Scientist: A tryptophan stands out on one strand of this site. The target is ribosomal protein L11 methyltransferase from a termite gut metagenome, possibly just one domain, and the binder is an antibody Fv.

The target sequence: MNYLEFTFHTIPSTEIIHDVLSAVLGEVGFDSFMEHECGIKGYIPKEAFNKEAMEEALRDFPLDDVRISYIWQEAEDKDWNEEWEKNRQ

The starting design: VH: DVQLVESGGGLVQPGGSRKLSCAASGFTVSSYDMHWVRQAPEMGLEWVAYIYYKNGYQYYGDTVKGRFTISRDNPKNTLFLQMTSLRSEDTAMYYCARELGNDRIYPSGMAYWGQGTSVTVSS VL: NIMLTQSPSSLAVSAGERVTMSCKSTQSLQEGDDGKSVLAWYQQKPGQSPKLLIYWASTRYSGVPDRFTGSGSGTDFTLTINSVQPEDLAVYYCHQLFLPFTFGGGTKLEIK

The two are predicted to dock like this:
């Protein structure tokens, strides 16, 4: 299955904000997350991705005064268990 | 007209401190993301510090983290860079800069720059 | 950290020539709508402060002559000057706006 990898940063960067962000993204089809400096990485299948739905959810983010930026790329077709083990370590 | 004027540079000894100012006019400093960027003699640009306009949250480049503090005085419409524990590699021209606009998810770039203020760290 | 590598480090051309210069990032800078990326280009003339040329990889800042064109996406970005003028003598920097922010090393353009 082909995934998109998103790297999200939040301003400010706190554990509470990252948890809320993961919940918001889960509702628009993201199915896994990893800790990342100043934010989180999120993963979504290409066929489930809806840019407008995601950006609407980010603009409607339930915590005021939080800026959310992101970059994304197609995830490489590789062993995802191995990759997630590396990032957890 | 948007203007940024830096001041407070000069010669300082290693281990010393210095506070730079950036007087803003033509806009309200608390309404835009602001940066400090430096350039060592005959070198490229290095991002130093950033302040998020909405709540004043700060971020720093790795080379200055823990030693420099960005701040602002909103009534005086002025941005600051407090520098401490200065080293010879901090010798540079220091610019303040303002972001083009305020988008929650699409940063654009630094559209307005001051002329810079020079800091020389030398014994 | 996202690193930016600019090439060439310098070049010299005659007025009227077309110039291209490269900026490559260590990670994709793709964001939002197709064609937008968190990448900007700056011009710094000798003795002057930097000036914004291009933002979102391809959007020309107000007042920038249309001979300046930004293009590219993902990890590969290009600044093109279609007909170089004598006043274009400068160092050109790319800059990415995904924290922590970084600049490329610059491309110095000289006019023969």
């Amino acid at each position: 299955m082909n995934y998109l990898e998103f790297t999200f940063h939040t301003i400010p960067s706190t554990e509470i904000i990252h948890d809320v962000l993961s919940a918001v993204l889960g509702e628009v089809g993201f199915d896994s997350f990893m800790e990342h400096e100043c934010g989180i990485k999120g993963y979504i299948p290409k066929e489930a991705f809806n840019k407008e739905a995601m950006e609407e959810a980010l603009r409607d983010f339930p915590l005021d005064d939080v800026r959310i930026s992101y970059i994304w790329q197609e995830a490489e077709d590789k062993d995802w268990n191995e990759e997630w083990e590396k990032n957890r370590q | 007209d948007v203007q940024l004027v830096e001041s407070g540079g000069g010669l300082v000894q290693p281990g010393g401190s210095r506070k730079l100012s950036c007087a803003a006019s033509g806009f309200t400093v608390s309404s835009y993301d602001m940066h400090w960027v430096r350039q060592a003699p005959e070198m490229g640009l290095e991002w130093v510090a950033y302040i998020y306009y909405k709540n004043g949250y700060q971020y720093y480049g790795d080379t200055v983290k823990g030693r420099f503090t960005i701040s602002r005085d909103n009534p005086k419409n002025t941005l600051f860079l407090q520098m401490t524990s200065l080293r010879s590699e901090d010798t540079a021209m220091y610019y303040c800069a303002r972001e083009l606009g305020n988008d929650r998810i699409y940063p654009s770039g630094m559209a307005y720059w001051g002329q810079g203020t020079s800091v020389t760290v030398s014994s | 950290n996202i690193m930016l590598t600019q090439s060439p480090s310098s070049l010299a051309v005659s007025a009227g020539e077309r110039v291209t210069m490269s900026c490559k990032s260590t990670q994709s800078l793709q964001e939002g709508d197709d064609g937008k990326s968190v990448l900007a280009w700056y011009q710094q003339k000798p003795g002057q402060s930097p000036k914004l040329l291009i933002y979102w990889a391809s959007t020309r800042y107000s007042g920038v002559p249309d001979r300046f064109t930004g293009s590219g996406s993902g990890t590969d970005f290009t600044l093109t000057i279609n007909s170089v003028q004598p006043e274009d003598l400068a160092v050109y920097y790319c800059h990415q706006l995904f924290l922590p922010f970084t600049f490329g090393g610059g491309t110095k353009l000289e006019i023969k």

How do they meet?

Colleague: That tryptophan is Trp72. The light chain lies against it and the target's Tyr70, while the heavy chain covers the target's Ile11, Arg67 and the helix bearing Glu55 and Arg59. Numbering is sequential along each chain, and I mark binder residues as heavy or light. All structures and binding outcomes here are computed, not measured.

Scientist: How does light Q30M affect the thermodynamic favourability of binding?

Colleague: It is predicted to go up, making this design the current lead. In CDR-L1, light Gln30 rests against the target's Trp72, and their backbones share a hydrogen bond. Methionine keeps both interactions. Its less polar side chain may suit the indole ring better, though the contacts alone don't explain the gain.

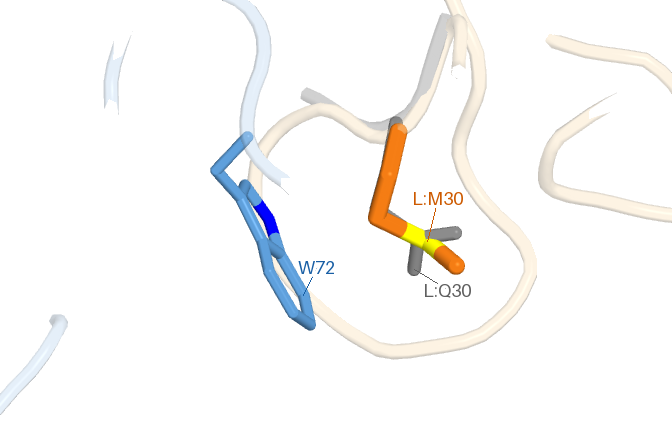
Light Q30M beside Trp72, with the old side chain gray, the new one orange and the target residue blue. Each close-up shows one of several predicted models, with close polar atoms joined by dashes; the text follows the consensus of the predictions, so the two can differ.

Scientist: Is heavy N55T harmful or helpful?

Colleague: Neither, according to the prediction, so asparagine stays. Heavy Asn55 in CDR-H2 hydrogen-bonds to the backbone of the target's Asp65, whereas threonine only grazes that residue. This suggests the bond contributes little.

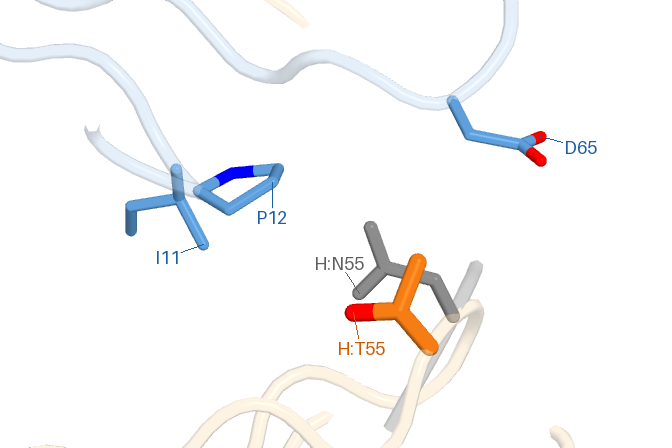
Heavy N55T with the target's Ile11, Pro12 and Asp65.

Scientist: How would light F98Y change the interaction with the target?

Colleague: It is expected to weaken it. Light Phe98 in CDR-L3 lies across the target's strand residues Thr7, His9, Tyr70 and Ile71. Tyrosine trades Thr7 for Ser69. The light chain gains contacts around the target's Ile71 and Trp72, but the heavy chain loses hydrogen bonds to Leu63, Asp65 and Arg67. Accommodating the hydroxyl may shift the whole binder unfavourably.

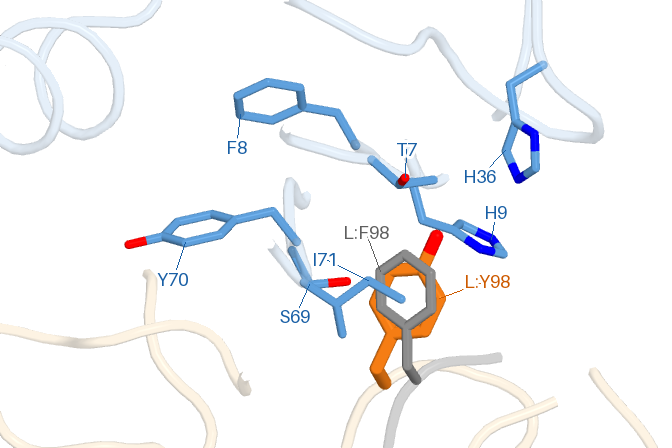
Light F98Y with the target's Thr7, His9, Ser69, Tyr70 and Ile71.

Scientist: Compare heavy Y106I with the current lead: which binds more tightly?

Colleague: The current lead does, as modelled. Heavy Tyr106 in CDR-H3 leans on the target's Glu55 and hydrogen-bonds to it. Isoleucine is shorter, has no hydroxyl and only brushes Glu55 and Arg59, which probably accounts for the drop. Light Asp33 also stops packing against the target's Lys51.

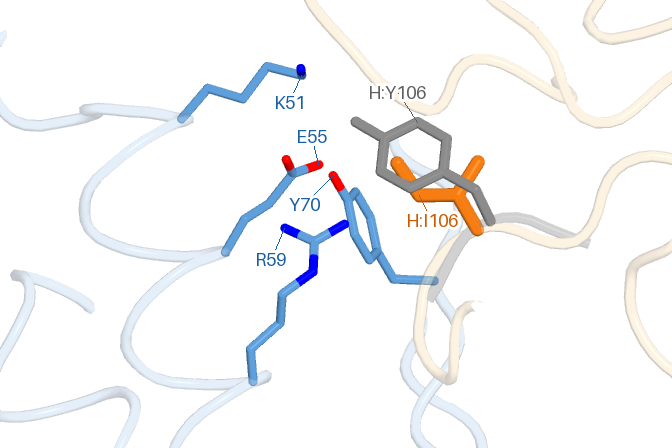
Heavy Y106I with the target's Lys51, Glu55, Arg59 and Tyr70.

Scientist: What does heavy R104K do to the favourability of binding?

Colleague: It is essentially unaffected in the prediction, and arginine stays. Heavy Arg104 in CDR-H3 donates hydrogen bonds to the target backbone at Arg59, Leu63 and Val66. Lysine bonds to the backbone of Leu58 instead, and the salt bridge from light Asp33 to the target's Lys51 disappears. Either long, positive side chain seems able to serve where this helix ends.

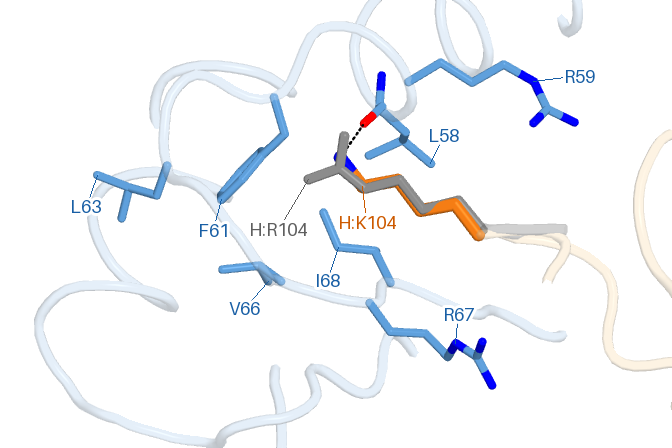
Heavy R104K with the target's Leu58, Arg59, Leu63 and Val66.

Scientist: Does heavy R104N help or harm?

Colleague: It harms predicted binding. Asparagine gives up arginine's bonds to the target backbone and makes only glancing contact with Arg67 and Ile68. Light Gly32 also loses its bond to the target's Tyr70. Since lysine is tolerated, I infer that this position needs reach, positive charge or both.

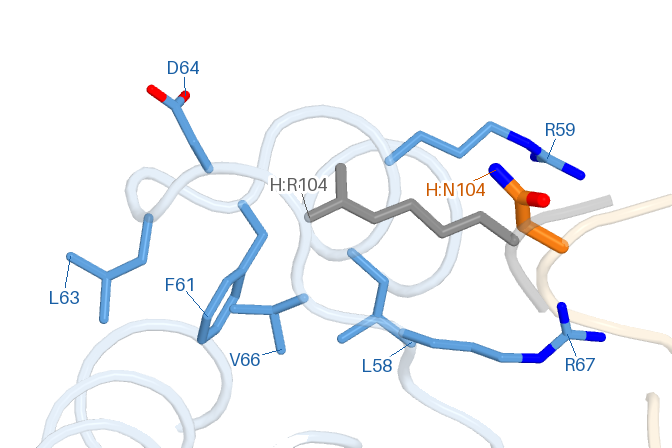
Heavy R104N with the target's Arg59, Leu63, Val66 and Arg67.

Scientist: How would light M30E alter the interaction?

Colleague: It would weaken it, by the prediction. Light Met30 has its packing and backbone bond with the target's Trp72, but the glutamate design cannot be placed reliably, so there are no new contacts to compare. One possibility is that a carboxylate is unwelcome beside an indole on an already acidic target.

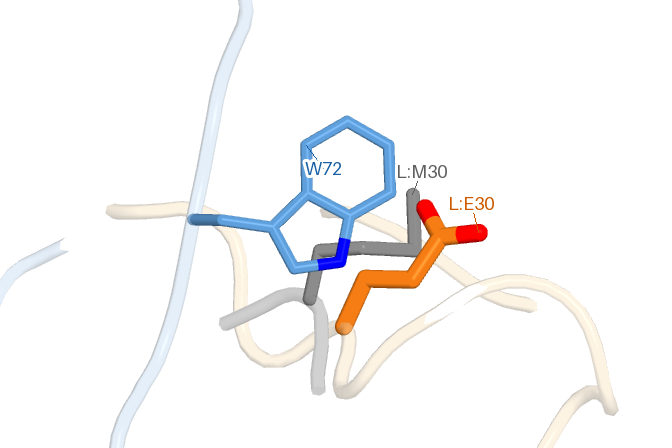
Light M30E beside the target's Trp72.

Scientist: Which holds the target more tightly, light F98R or the current lead?

Colleague: The current lead, by a wide computed margin. No dependable arrangement emerges for the arginine design, so the reason is conjecture. A flexible, charged side chain probably cannot replace the flat ring covering the target's Thr7, His9, Tyr70 and Ile71.

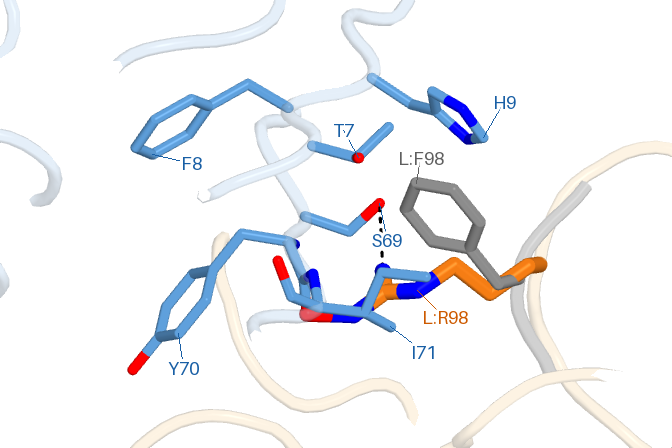
Light F98R with the target's Thr7, His9, Tyr70 and Ile71.

Scientist: How does the favourability of binding respond to light M30R?

Colleague: It goes up in the prediction, and this becomes the current lead. Like methionine, arginine lies against the target's Trp72 and keeps the backbone bond, so the contacts don't distinguish them. A cation against the aromatic ring, or attraction to the acidic target, would fit arginine faring better than the neutral residues and glutamate worse than methionine.

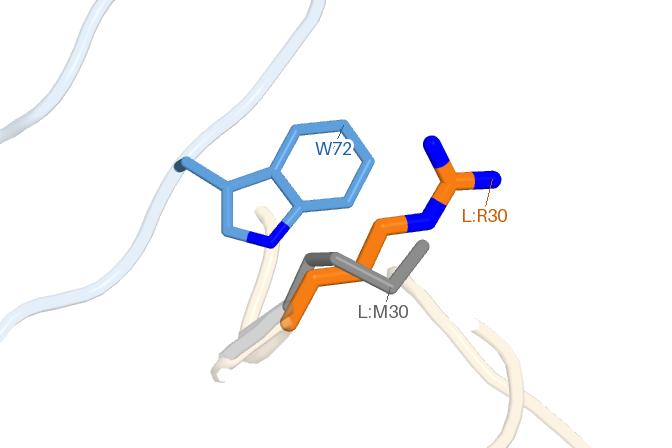
Light M30R beside the target's Trp72.

Scientist: Is light G32V harmful or helpful?

Colleague: Very harmful, the modelling suggests. Light Gly32 in CDR-L1 uses its backbone to hydrogen-bond with the target's Tyr70 and Trp72. Valine loses those bonds while touching Phe6, Phe49, Lys51, Met54, Glu55 and Tyr70. Heavy Tyr106 and light Glu31 pick up bonds to the target's Tyr70 and Trp72 respectively, but heavy-chain contacts with Ile11, Glu55 and Leu63 are lost. The added bulk seems to disturb a close fit.

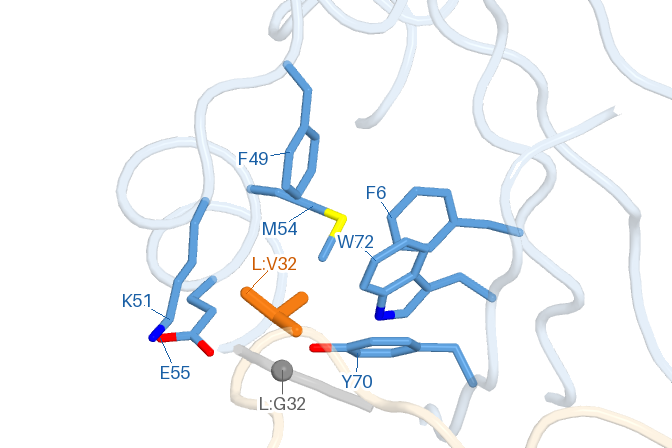
Light G32V with the target's Phe6, Phe49, Met54, Tyr70 and Trp72.

Scientist: What would heavy Y106N do to the interaction?

Colleague: It is predicted to weaken it. Asparagine abandons the target's Glu55 to sit against Ser69 and bond to the Tyr70 backbone. The bond from light Gly32 to Tyr70 passes to light Glu31, which now approaches the similarly charged Glu55, and light Asp33 loses its salt bridge. Both replacements of heavy Tyr106 give up its hold on Glu55, which suggests that hold matters.

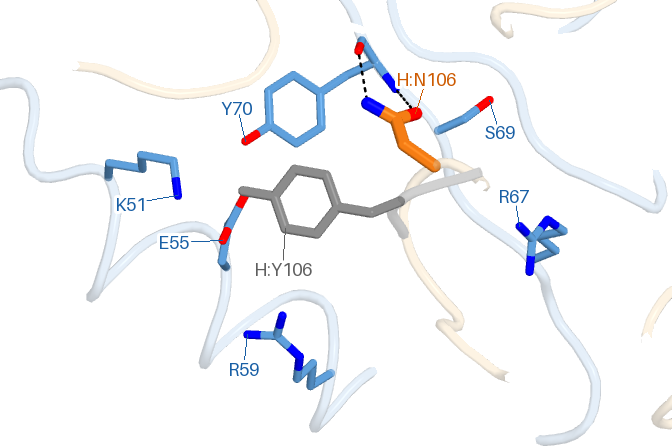
Heavy Y106N with the target's Glu55, Ser69 and Tyr70.

Scientist: Between light D33Y and the current lead, which binds more tightly?

Colleague: The current lead is expected to, by far. Light Asp33 in CDR-L1 forms a salt bridge with the target's Lys51, although it also sits near the negative Glu52. Tyrosine replaces that pairing with packing against Leu4, Phe49, Lys51 and Trp72. The bridge also vanishes with heavy R104K, at no evident cost, so the ring's bulk or the missing charge may matter beyond that bond.

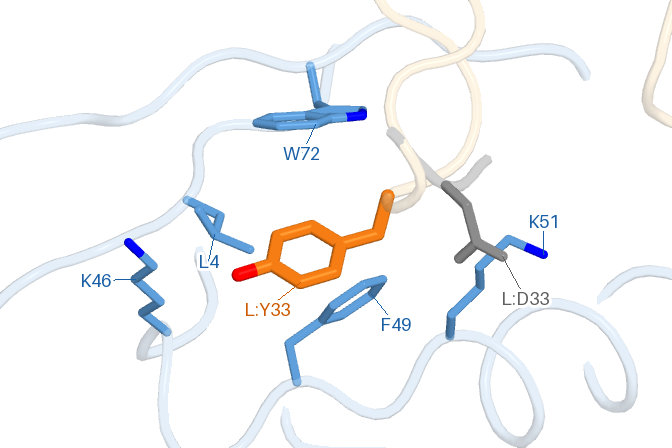
Light D33Y with the target's Leu4, Phe49, Lys51 and Trp72.

Scientist: How is the favourability of binding affected by light G32Y?

Colleague: The computed favourability falls sharply. Tyrosine meets the target's Phe49 and Trp72, but glycine's backbone bonds to Tyr70 and Trp72 are gone, as is the bond from heavy Arg104 to the target's Leu63. As with valine, new packing apparently cannot make up for the close approach or backbone shape that glycine allows.

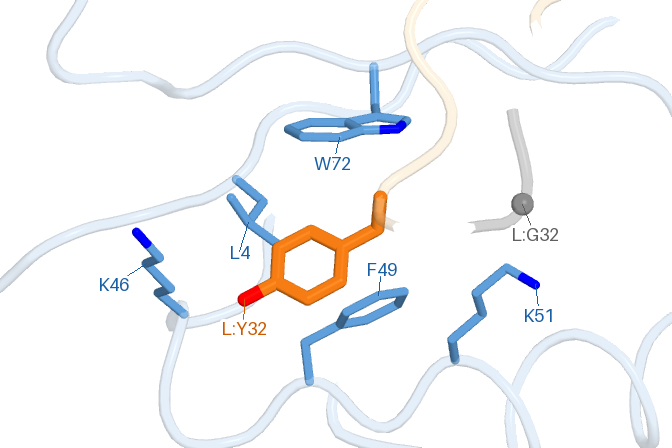
Light G32Y with the target's Phe49 and Trp72, the old binder laid onto the new pose.

Scientist: Is heavy P107R a help or a hindrance?

Colleague: A great help, by the prediction, and it becomes the current lead. Heavy Pro107 in CDR-H3 has no consistent contact with the target, whereas arginine lies against the target's Arg67. That brings like charges together, but guanidinium groups can stack, and heavy Asp33, already paired with Arg67, may offset the repulsion. Heavy Tyr52 gains a bond to the target's Asp65 backbone, and the backbone of heavy Tyr106 gains one to Arg67, while heavy Tyr57 leaves Ile11. The benefit could come from the new packing, from freeing the loop of proline, or both.

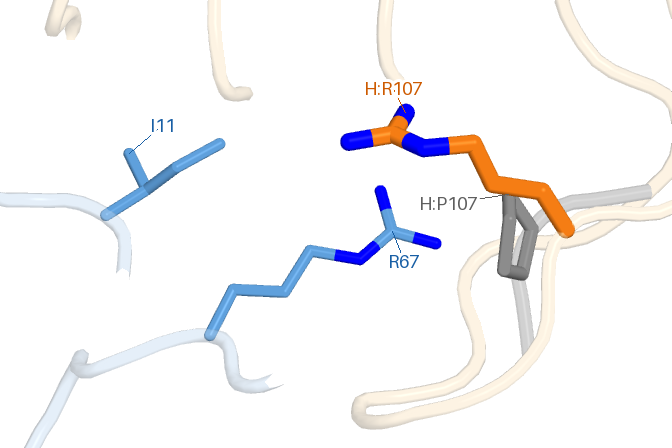
Heavy P107R with the target's Ile11 and Arg67.

Scientist: How would heavy K54L change the interaction?

Colleague: It likely wouldn't change the predicted strength, so lysine stays. In the current lead, heavy Lys54 in CDR-H2 simply rests against the target's Asp65, and leucine does likewise. Elsewhere, heavy-chain contacts are gained with the target's Ile11 and Arg67 and lost with Asp65 and Leu63. Positive charge here appears dispensable.

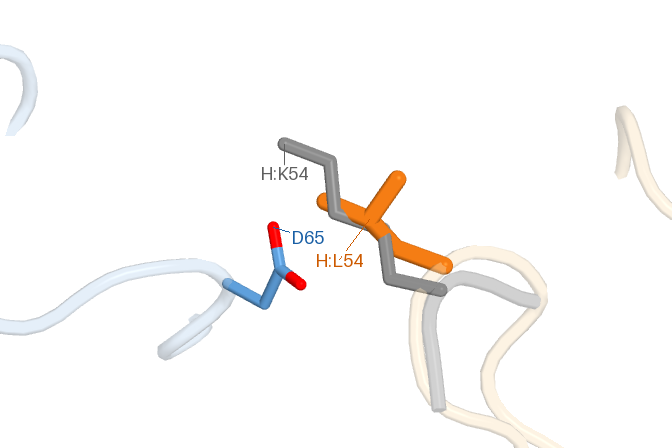
Heavy K54L beside the target's Asp65.

Scientist: Put light G32V into the lead that now carries heavy Arg107: which version binds more tightly?

Colleague: The current lead, again by a large predicted margin. Valine touches the same target residues as before, plus Trp72, and again forfeits glycine's backbone bonds. Light Glu31 bonds to the target's Trp72 and heavy Arg104 to its Phe61 backbone, while light Asp33 stops packing against Lys51. The repeated penalty points to a local need for glycine.

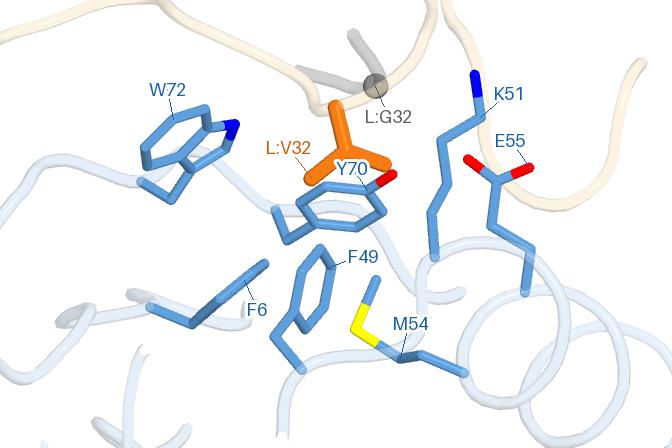
Light G32V with the target's Phe49, Lys51, Glu55, Tyr70 and Trp72.

Scientist: Which design comes out best overall?

Colleague: The one with light Q30R + heavy P107R relative to the start. It is predicted to bind far better than the starting design, and its interface is modelled with confidence.

Its sequence: VH: DVQLVESGGGLVQPGGSRKLSCAASGFTVSSYDMHWVRQAPEMGLEWVAYIYYKNGYQYYGDTVKGRFTISRDNPKNTLFLQMTSLRSEDTAMYYCARELGNDRIYRSGMAYWGQGTSVTVSS VL: NIMLTQSPSSLAVSAGERVTMSCKSTQSLREGDDGKSVLAWYQQKPGQSPKLLIYWASTRYSGVPDRFTGSGSGTDFTLTINSVQPEDLAVYYCHQLFLPFTFGGGTKLEIK

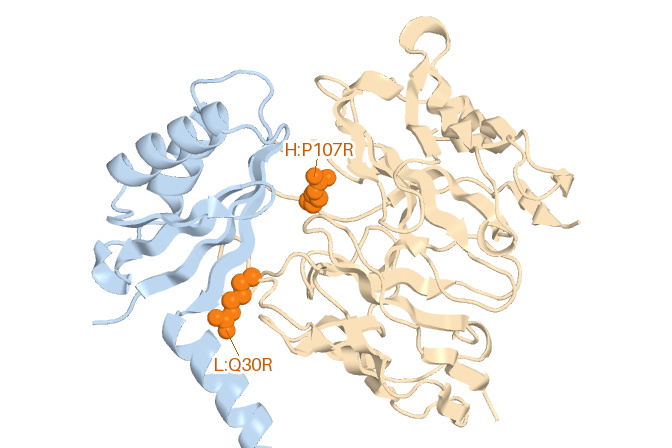
The whole final complex, with the target pale blue, the binder pale orange and the side chains that differ from the start as orange spheres.

Scientist: So what does this target want from a binder?

Colleague: On the light chain, the predictions favour a CDR-L1 whose backbone bonds to the target's Tyr70 and Trp72. That means glycine at light 32 and a long side chain, preferably arginine, at light 30. They also favour aspartate at light 33 facing the target's Lys51, and phenylalanine at light 98 across the strands.

On the heavy chain, they favour arginine or lysine at 104 to reach the target backbone, tyrosine at 106 for the target's Glu55, and arginine over proline at 107 beside its Arg67. Heavy Asp33 and Asp103 form salt bridges and heavy Ile105 lies along the helix, but their importance is untested. Heavy 54 and 55 each tolerate the substitution tried.

The predictions argue against glutamate at light 30, tyrosine or arginine at light 98, and short replacements at heavy 104 or 106. They argue strongly against added bulk at light 32 or 33, where touching more of the target comes with much weaker modelled binding.